A histidine on a target strand sits at the heart of this site, with a hydrophobic patch to one side and lysines and arginines to the other. The target is a bacterial HicA family toxin from a type II toxin-antitoxin system, and the binder is a nanobody, numbered sequentially along its chain. Every structure and binding effect here is computed, not measured.

Target sequence: MTKLPRLKGQELIAALRKAGFEVLRVKGSHHFLQHPDGRRTVVPVHRGETIGPGLMGKILSDCEITPEELLKLL

Starting nanobody: QVQLVESGGGLVQAGGSLRLSCAVSGDTSSIYAMGWFRQAPGKEREFVAGIRWSDGSTYVADSAKGRFTISRDNAKNSVYLQMDSLKPEDTALYYCAALLLDEEDLELEEDEAFYWGQGTQVTVSS

A model of the two together, with the target as the first chain:
């Protein structure tokens, strides 16, 4: 059973980029990411703040990345 | 997970009123804002109104100011759109949306929504 890591937005973006996502645009703290196959998400980047578990779970689900896969990308 | 179910749409004469409801269920602890969007035939989906979940502050798009009001019932986990002085131009499929991101600006963008309802049709006849 793998628990979700507590990541800051920048750390999650870096992991998603290793999985093939790229930042398309930024609105304030919101970084919009898209994979070439059409998967999309938004990651907030706030200085010193980690992403909450509900948001993290939804981001990973929409990106089709399991917690185990995420850990390998860190 | 969050589920959103819209209701209250229908056919109404120009100048009339409708009240749309969005029932919110599931794990609502992650919601920072809710909004209404609409999509008229052949057009892009556009923002109508937004409400911050924590304090109830609201924003209404210029096309609907003075005519539409967004509100929330904390006890029922529901969001409403009161639409008055309806015009044929308001004819659209209306969607409820939930945002999970901390946001100071309530003029919401479609790409910021993480959850959507299936929509409810509003048709305003002249």

The starting design meets the target through its CDR3 loop. It is the first incumbent, meaning the best design so far, from which each candidate is made and against which it is judged.

## Candidate 1: L101S and Y115S

The binder's Leu101 nestles among the target's His30, Val42, Pro44 and Leu55, while its Tyr115 leans on target Lys58. Does replacing both with serine weaken or strengthen predicted binding?

It weakens it sharply, leaving no reliable pose. Serine is small and polar, so both positions probably lose useful packing, though their shares cannot be separated.

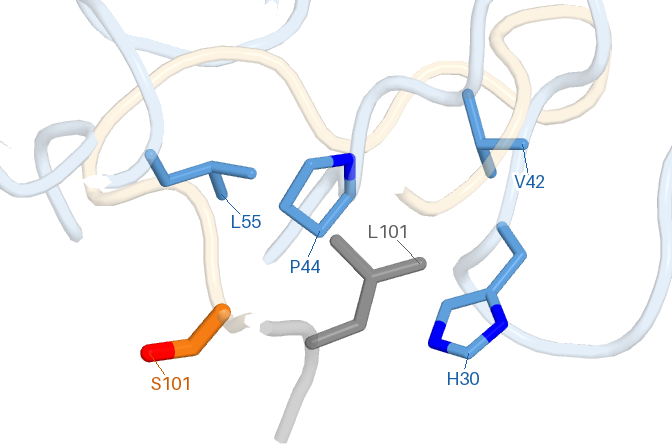
L101S laid onto the earlier design's pose near target His30, Val42, Pro44 and Leu55, with the old side chain gray, the new one orange and target residues blue. The close-ups each come from a single predicted structure, whose polar contacts are dashed; the text follows the consensus of the predictions, so the two can differ.

## Candidate 2: L101H

What happens to binding when L101H alone changes the leucine lying against that largely hydrophobic patch?

Predicted binding deteriorates badly, and the complex cannot be modelled with confidence. A flat, polar imidazole is probably a poor match for the target's valine, proline and leucine.

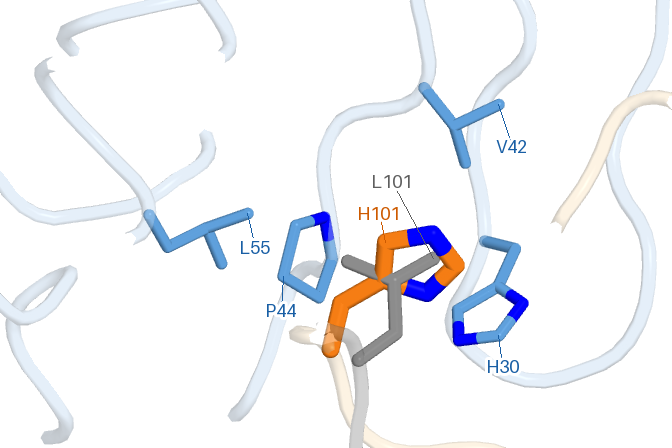
L101H with target His30, Val42, Pro44 and Leu55.

## Candidate 3: Y115W

The binder's Tyr115 rests against target Lys58. What does Y115W do to the strength of the complex?

It greatly lowers the computed strength, and no dependable pose emerges. Tryptophan can also lie along a lysine, so aromatic character alone seems insufficient. The larger ring may not fit here.

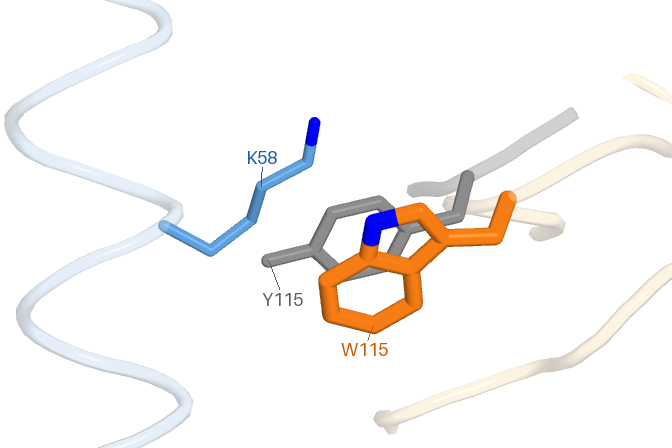
Y115W with target Lys58.

## Candidate 4: D111K and Y115W

The binder's Asp111 forms salt bridges with target Arg25 and Arg40 and touches target Phe32. What follows when D111K joins Y115W, the replacement beside target Lys58?

Expected binding is much reduced, with no trustworthy placement. A lysine facing arginines should be repelled, but Y115W is already damaging alone, so the cost of reversing the charge remains unknown.

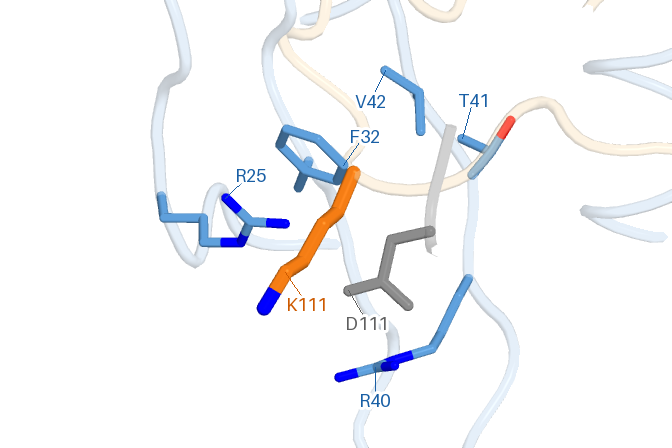
D111K laid onto the earlier design's pose near target Arg25, Phe32, Arg40, Thr41 and Val42.

## Candidate 5: E107P

The binder's Glu107 only grazes target Lys27. Does E107P weaken or strengthen binding?

It weakens predicted binding, and the pose becomes uncertain. So faint a contact hardly explains the loss. Proline restricts the backbone and lacks an amide hydrogen, which may disturb the shape of CDR3.

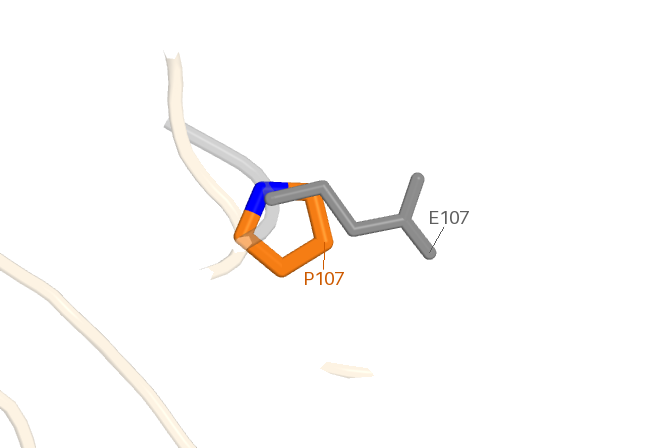
E107P, with no target residue close enough to be drawn.

## Candidate 6: L101V

What happens when the binder carries L101V, shortening the side chain that meets target His30, Val42, Pro44 and Leu55?

Binding probably deteriorates, according to the prediction. Valine reaches the same residues, and the binder's Asp102 gains a hydrogen bond to target His46. The smaller, beta-branched side chain may nevertheless fill the patch less snugly than leucine.

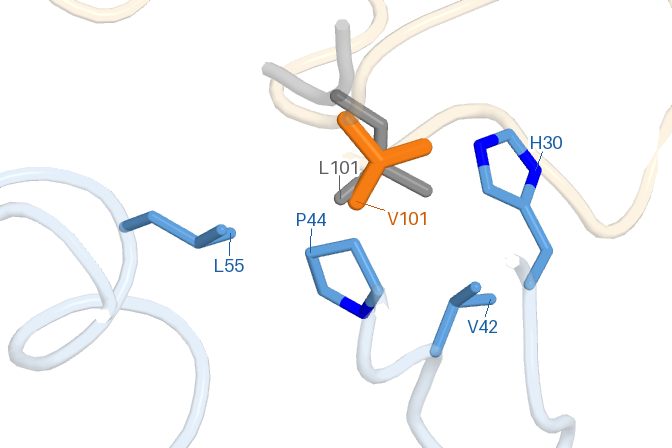
L101V with target His30, Val42, Pro44 and Leu55.

## Candidate 7: E112Y

The binder's Glu112 lies against target Lys27 and Phe32, forming a salt bridge with the lysine and a hydrogen bond with target His30. What does E112Y do to the complex?

It weakens it severely in the prediction, and no convincing pose remains. Tyrosine cannot form the salt bridge, and its ring probably suits this space less well than a flexible acid.

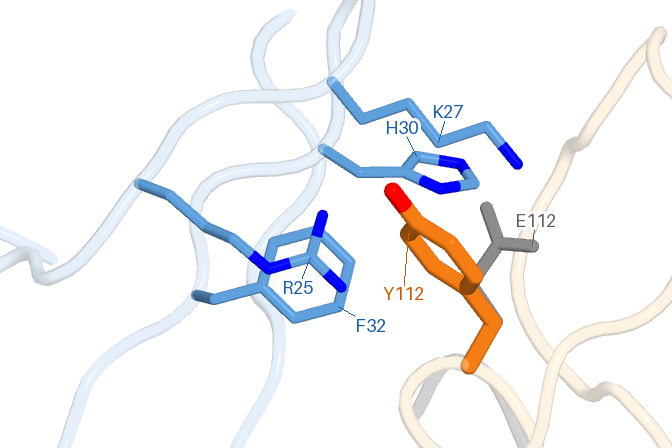
E112Y laid onto the earlier design's pose near target Arg25, Lys27, His30 and Phe32.

## Candidate 8: Y32E and E109D

The binder's Tyr32, in CDR1, has no persistent target contact. Its Glu109 forms salt bridges with target Arg25 and Lys27 and lies along the latter. What is the consequence of making both replacements?

Predicted binding is enhanced, and this candidate becomes the incumbent, carrying both forward. Glu32 also stays clear of the target, while Asp109 keeps only the bridge to Arg25, so these contacts do not explain the gain. The shorter acid may seat the loop better, or the added negative charge may suit this basic surface. Neither replacement can be credited separately.

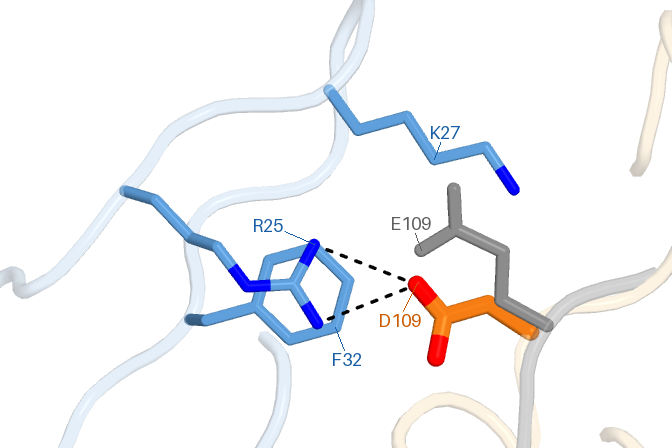
E109D with target Arg25, Lys27 and Phe32.

## Candidate 9: F114W

The binder's Phe114 sits against target Val42 and the helix residues Leu55, Lys58 and Ile59. Does F114W weaken or strengthen binding?

It weakens modelled binding drastically, leaving the nanobody without a credible position. The hollow between strand and helix probably accommodates a phenyl ring but not the wider indole.

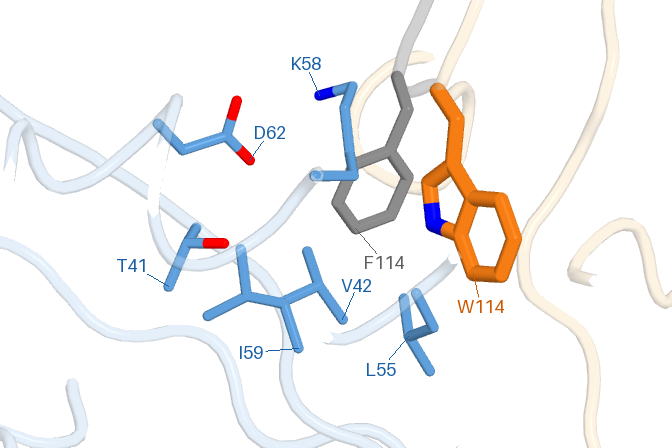
F114W with target Thr41, Val42, Leu55, Lys58, Ile59 and Asp62.

## Candidate 10: D102S and E112L

The binder's Asp102 makes a backbone hydrogen bond to target His30, and its Glu112 engages target Lys27, His30 and Phe32. What happens when both are replaced?

Binding is expected to deteriorate steeply, and the pose is unresolved. Serine could keep a backbone bond, whereas leucine cannot reproduce glutamate's polar contacts. That suggests a loss at position 112, consistent with E112Y, but D102S may contribute too.

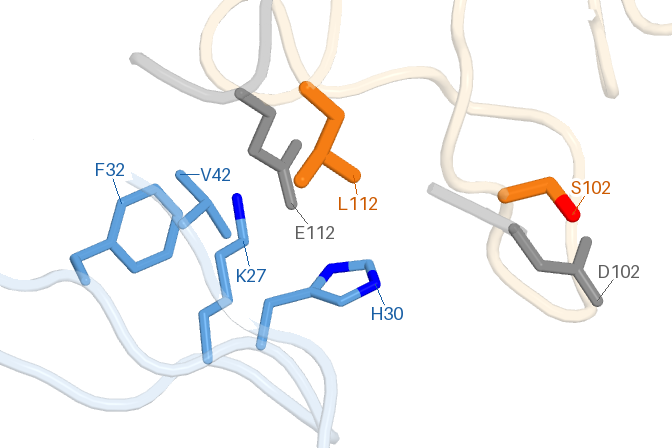
E112L and D102S with target Lys27, His30, Phe32 and Val42.

## Candidate 11: L100A

The binder's Leu100 touches Leu55 and Lys58 on the target helix. What does L100A do to the strength of the complex?

It cuts the predicted strength heavily, with no secure pose. A methyl group probably cannot reach far enough to cover the leucine and the lysine's hydrocarbon stem.

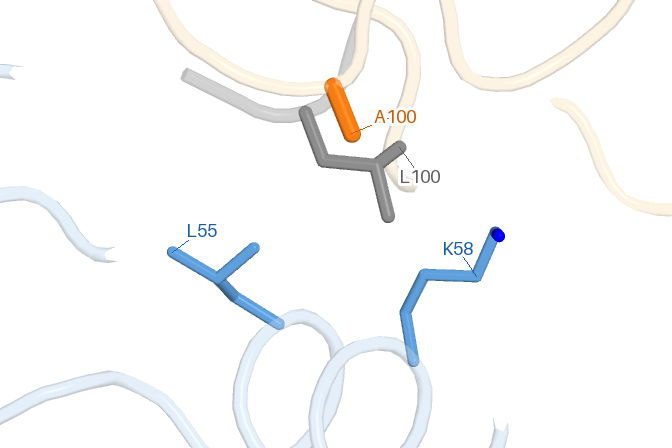
L100A with target Leu55 and Lys58.

## Candidate 12: L101I and Y115F

What comes of two conservative replacements, L101I against target His30, Val42, Pro44 and Leu55, and Y115F against target Lys58?

Computed binding is greatly reduced, and no firm pose is found. Isoleucine moves the branch closer to the backbone, as valine does, and phenylalanine drops tyrosine's hydroxyl. Either change, or both, could be responsible.

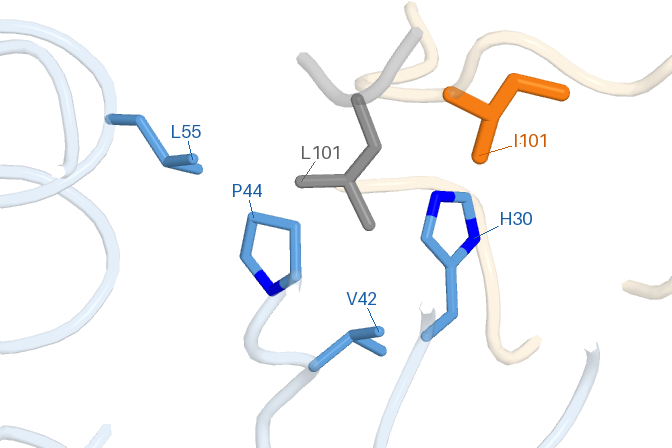
L101I laid onto the earlier design's pose near target His30, Val42, Pro44 and Leu55.

## Candidate 13: E103A

The binder's Glu103 hydrogen-bonds to target His30 in the starting design but only brushes it in the incumbent. Does E103A weaken or strengthen binding?

It strengthens predicted binding greatly, and the replacement is kept in the new incumbent. Ala103 has no lasting target contact, but other binder residues gain some. Glu104 hydrogen-bonds to target Ser29, Glu107 makes a backbone hydrogen bond with target Lys27, and Asp109 settles against target Phe32. Removing a long, underused acid may let this crowded, negatively charged loop fit the target more closely.

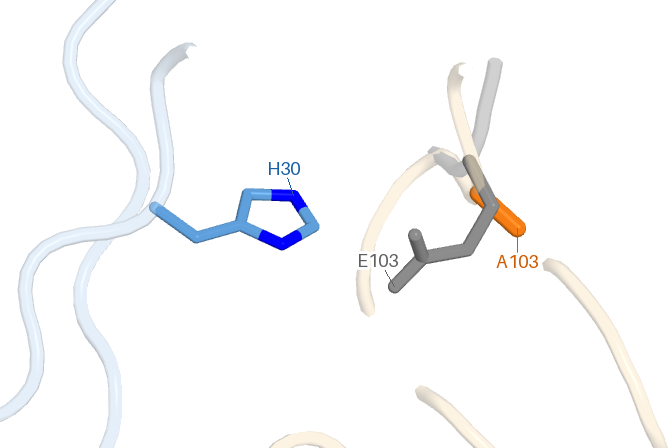
E103A with target His30.

## Candidate 14: E32R and F114M

The binder's Glu32 makes no regular contact, while its Phe114 meets target Val42, Leu55, Lys58 and Ile59. What happens when the binder carries E32R and F114M?

Predicted binding deteriorates. Arg32 remains out of contact. Met114 touches Leu55 and Lys58 and adds a backbone hydrogen bond to the lysine, but loses Val42 and Ile59, while the binder's Glu112 gains packing against target His30. Methionine may fill the hollow incompletely, and arginine may be unfavorable toward a basic target, but their effects are not isolated.

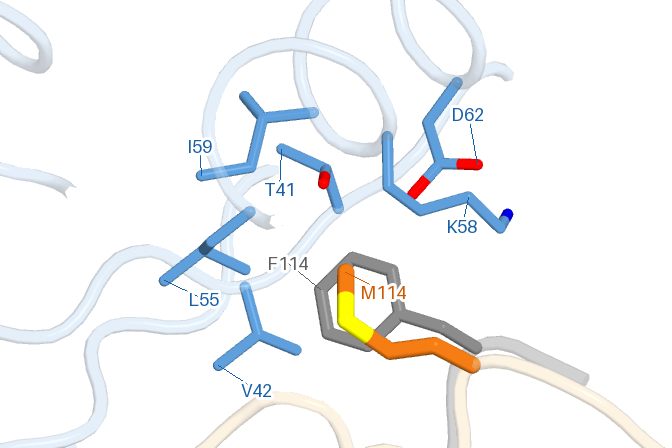
F114M with target Thr41, Val42, Leu55, Lys58, Ile59 and Asp62.

## Candidate 15: Y115A

What does Y115A do to the complex by removing the binder's ring from beside target Lys58?

It weakens it profoundly in the model, and the binding position is no longer clear. Since alanine and tryptophan each fare poorly as single replacements, tyrosine's particular size and shape probably matter, whether for covering the lysine or supporting CDR3.

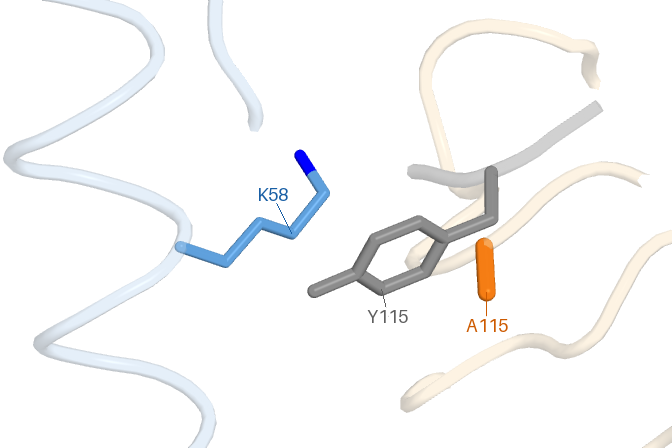
Y115A with target Lys58.

## Candidate 16: D109Q

The binder's Asp109 forms a salt bridge with target Arg25 and rests on target Phe32. What is the consequence of D109Q?

Expected binding is reduced, so the incumbent stands. Gln109 holds Arg25 by a hydrogen bond and lies against target Lys27 instead of Phe32. A neutral amide probably offers the arginine less than an acid does, and the extra length may also matter.

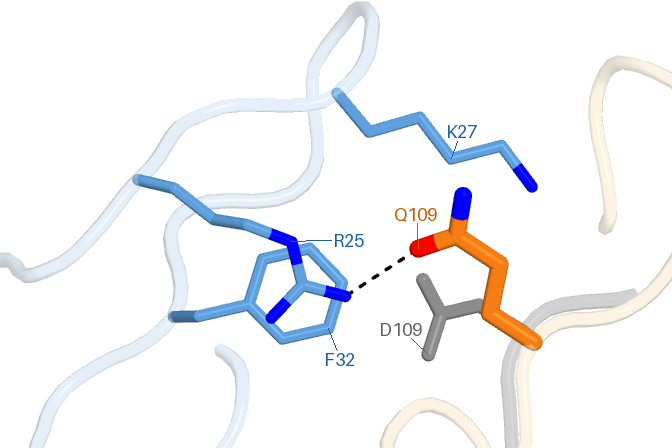
D109Q with target Arg25, Lys27 and Phe32.

## The resulting design

Candidate 13 is the best overall, carrying Y32E, E103A and E109D. Its predicted binding is far better than the starting design's, though the modelled interface is only moderately certain.

Final nanobody: QVQLVESGGGLVQAGGSLRLSCAVSGDTSSIEAMGWFRQAPGKEREFVAGIRWSDGSTYVADSAKGRFTISRDNAKNSVYLQMDSLKPEDTALYYCAALLLDAEDLELDEDEAFYWGQGTQVTVSS

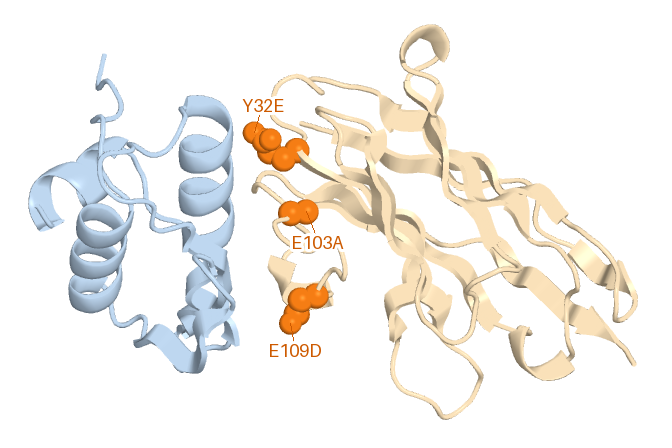
The whole final complex, with the target pale blue, the binder pale orange and side chains that differ from the start shown as orange spheres.

## What does this target want from a binder?

The predictions favor closely fitted hydrophobic side chains on one side of target His30. Binder Leu101 covers that histidine along with Val42, Pro44 and Leu55, and Phe114 spans Val42 and the helix. Leu100 and Tyr115 add packing around target Lys58. Shape appears to matter as much as hydrophobicity, since valine at 101 and tryptophan at 114 or 115 all lose ground.

On the basic side, they favor well-placed acids. Binder Asp109 pairs with target Arg25, Asp111 with Arg25 and Arg40, and Asp105 and Glu112 with Lys27. Glu112 and the backbone of Asp102 also hydrogen-bond to His30. Not every acid helps, however, as alanine is preferred to glutamate at binder position 103. Glutamate at binder position 32 is supported only in combination with Asp109.

The predictions argue against trimming Leu100 or Tyr115, putting a polar side chain at 101, removing the charge at 109 or 112, and placing proline at 107.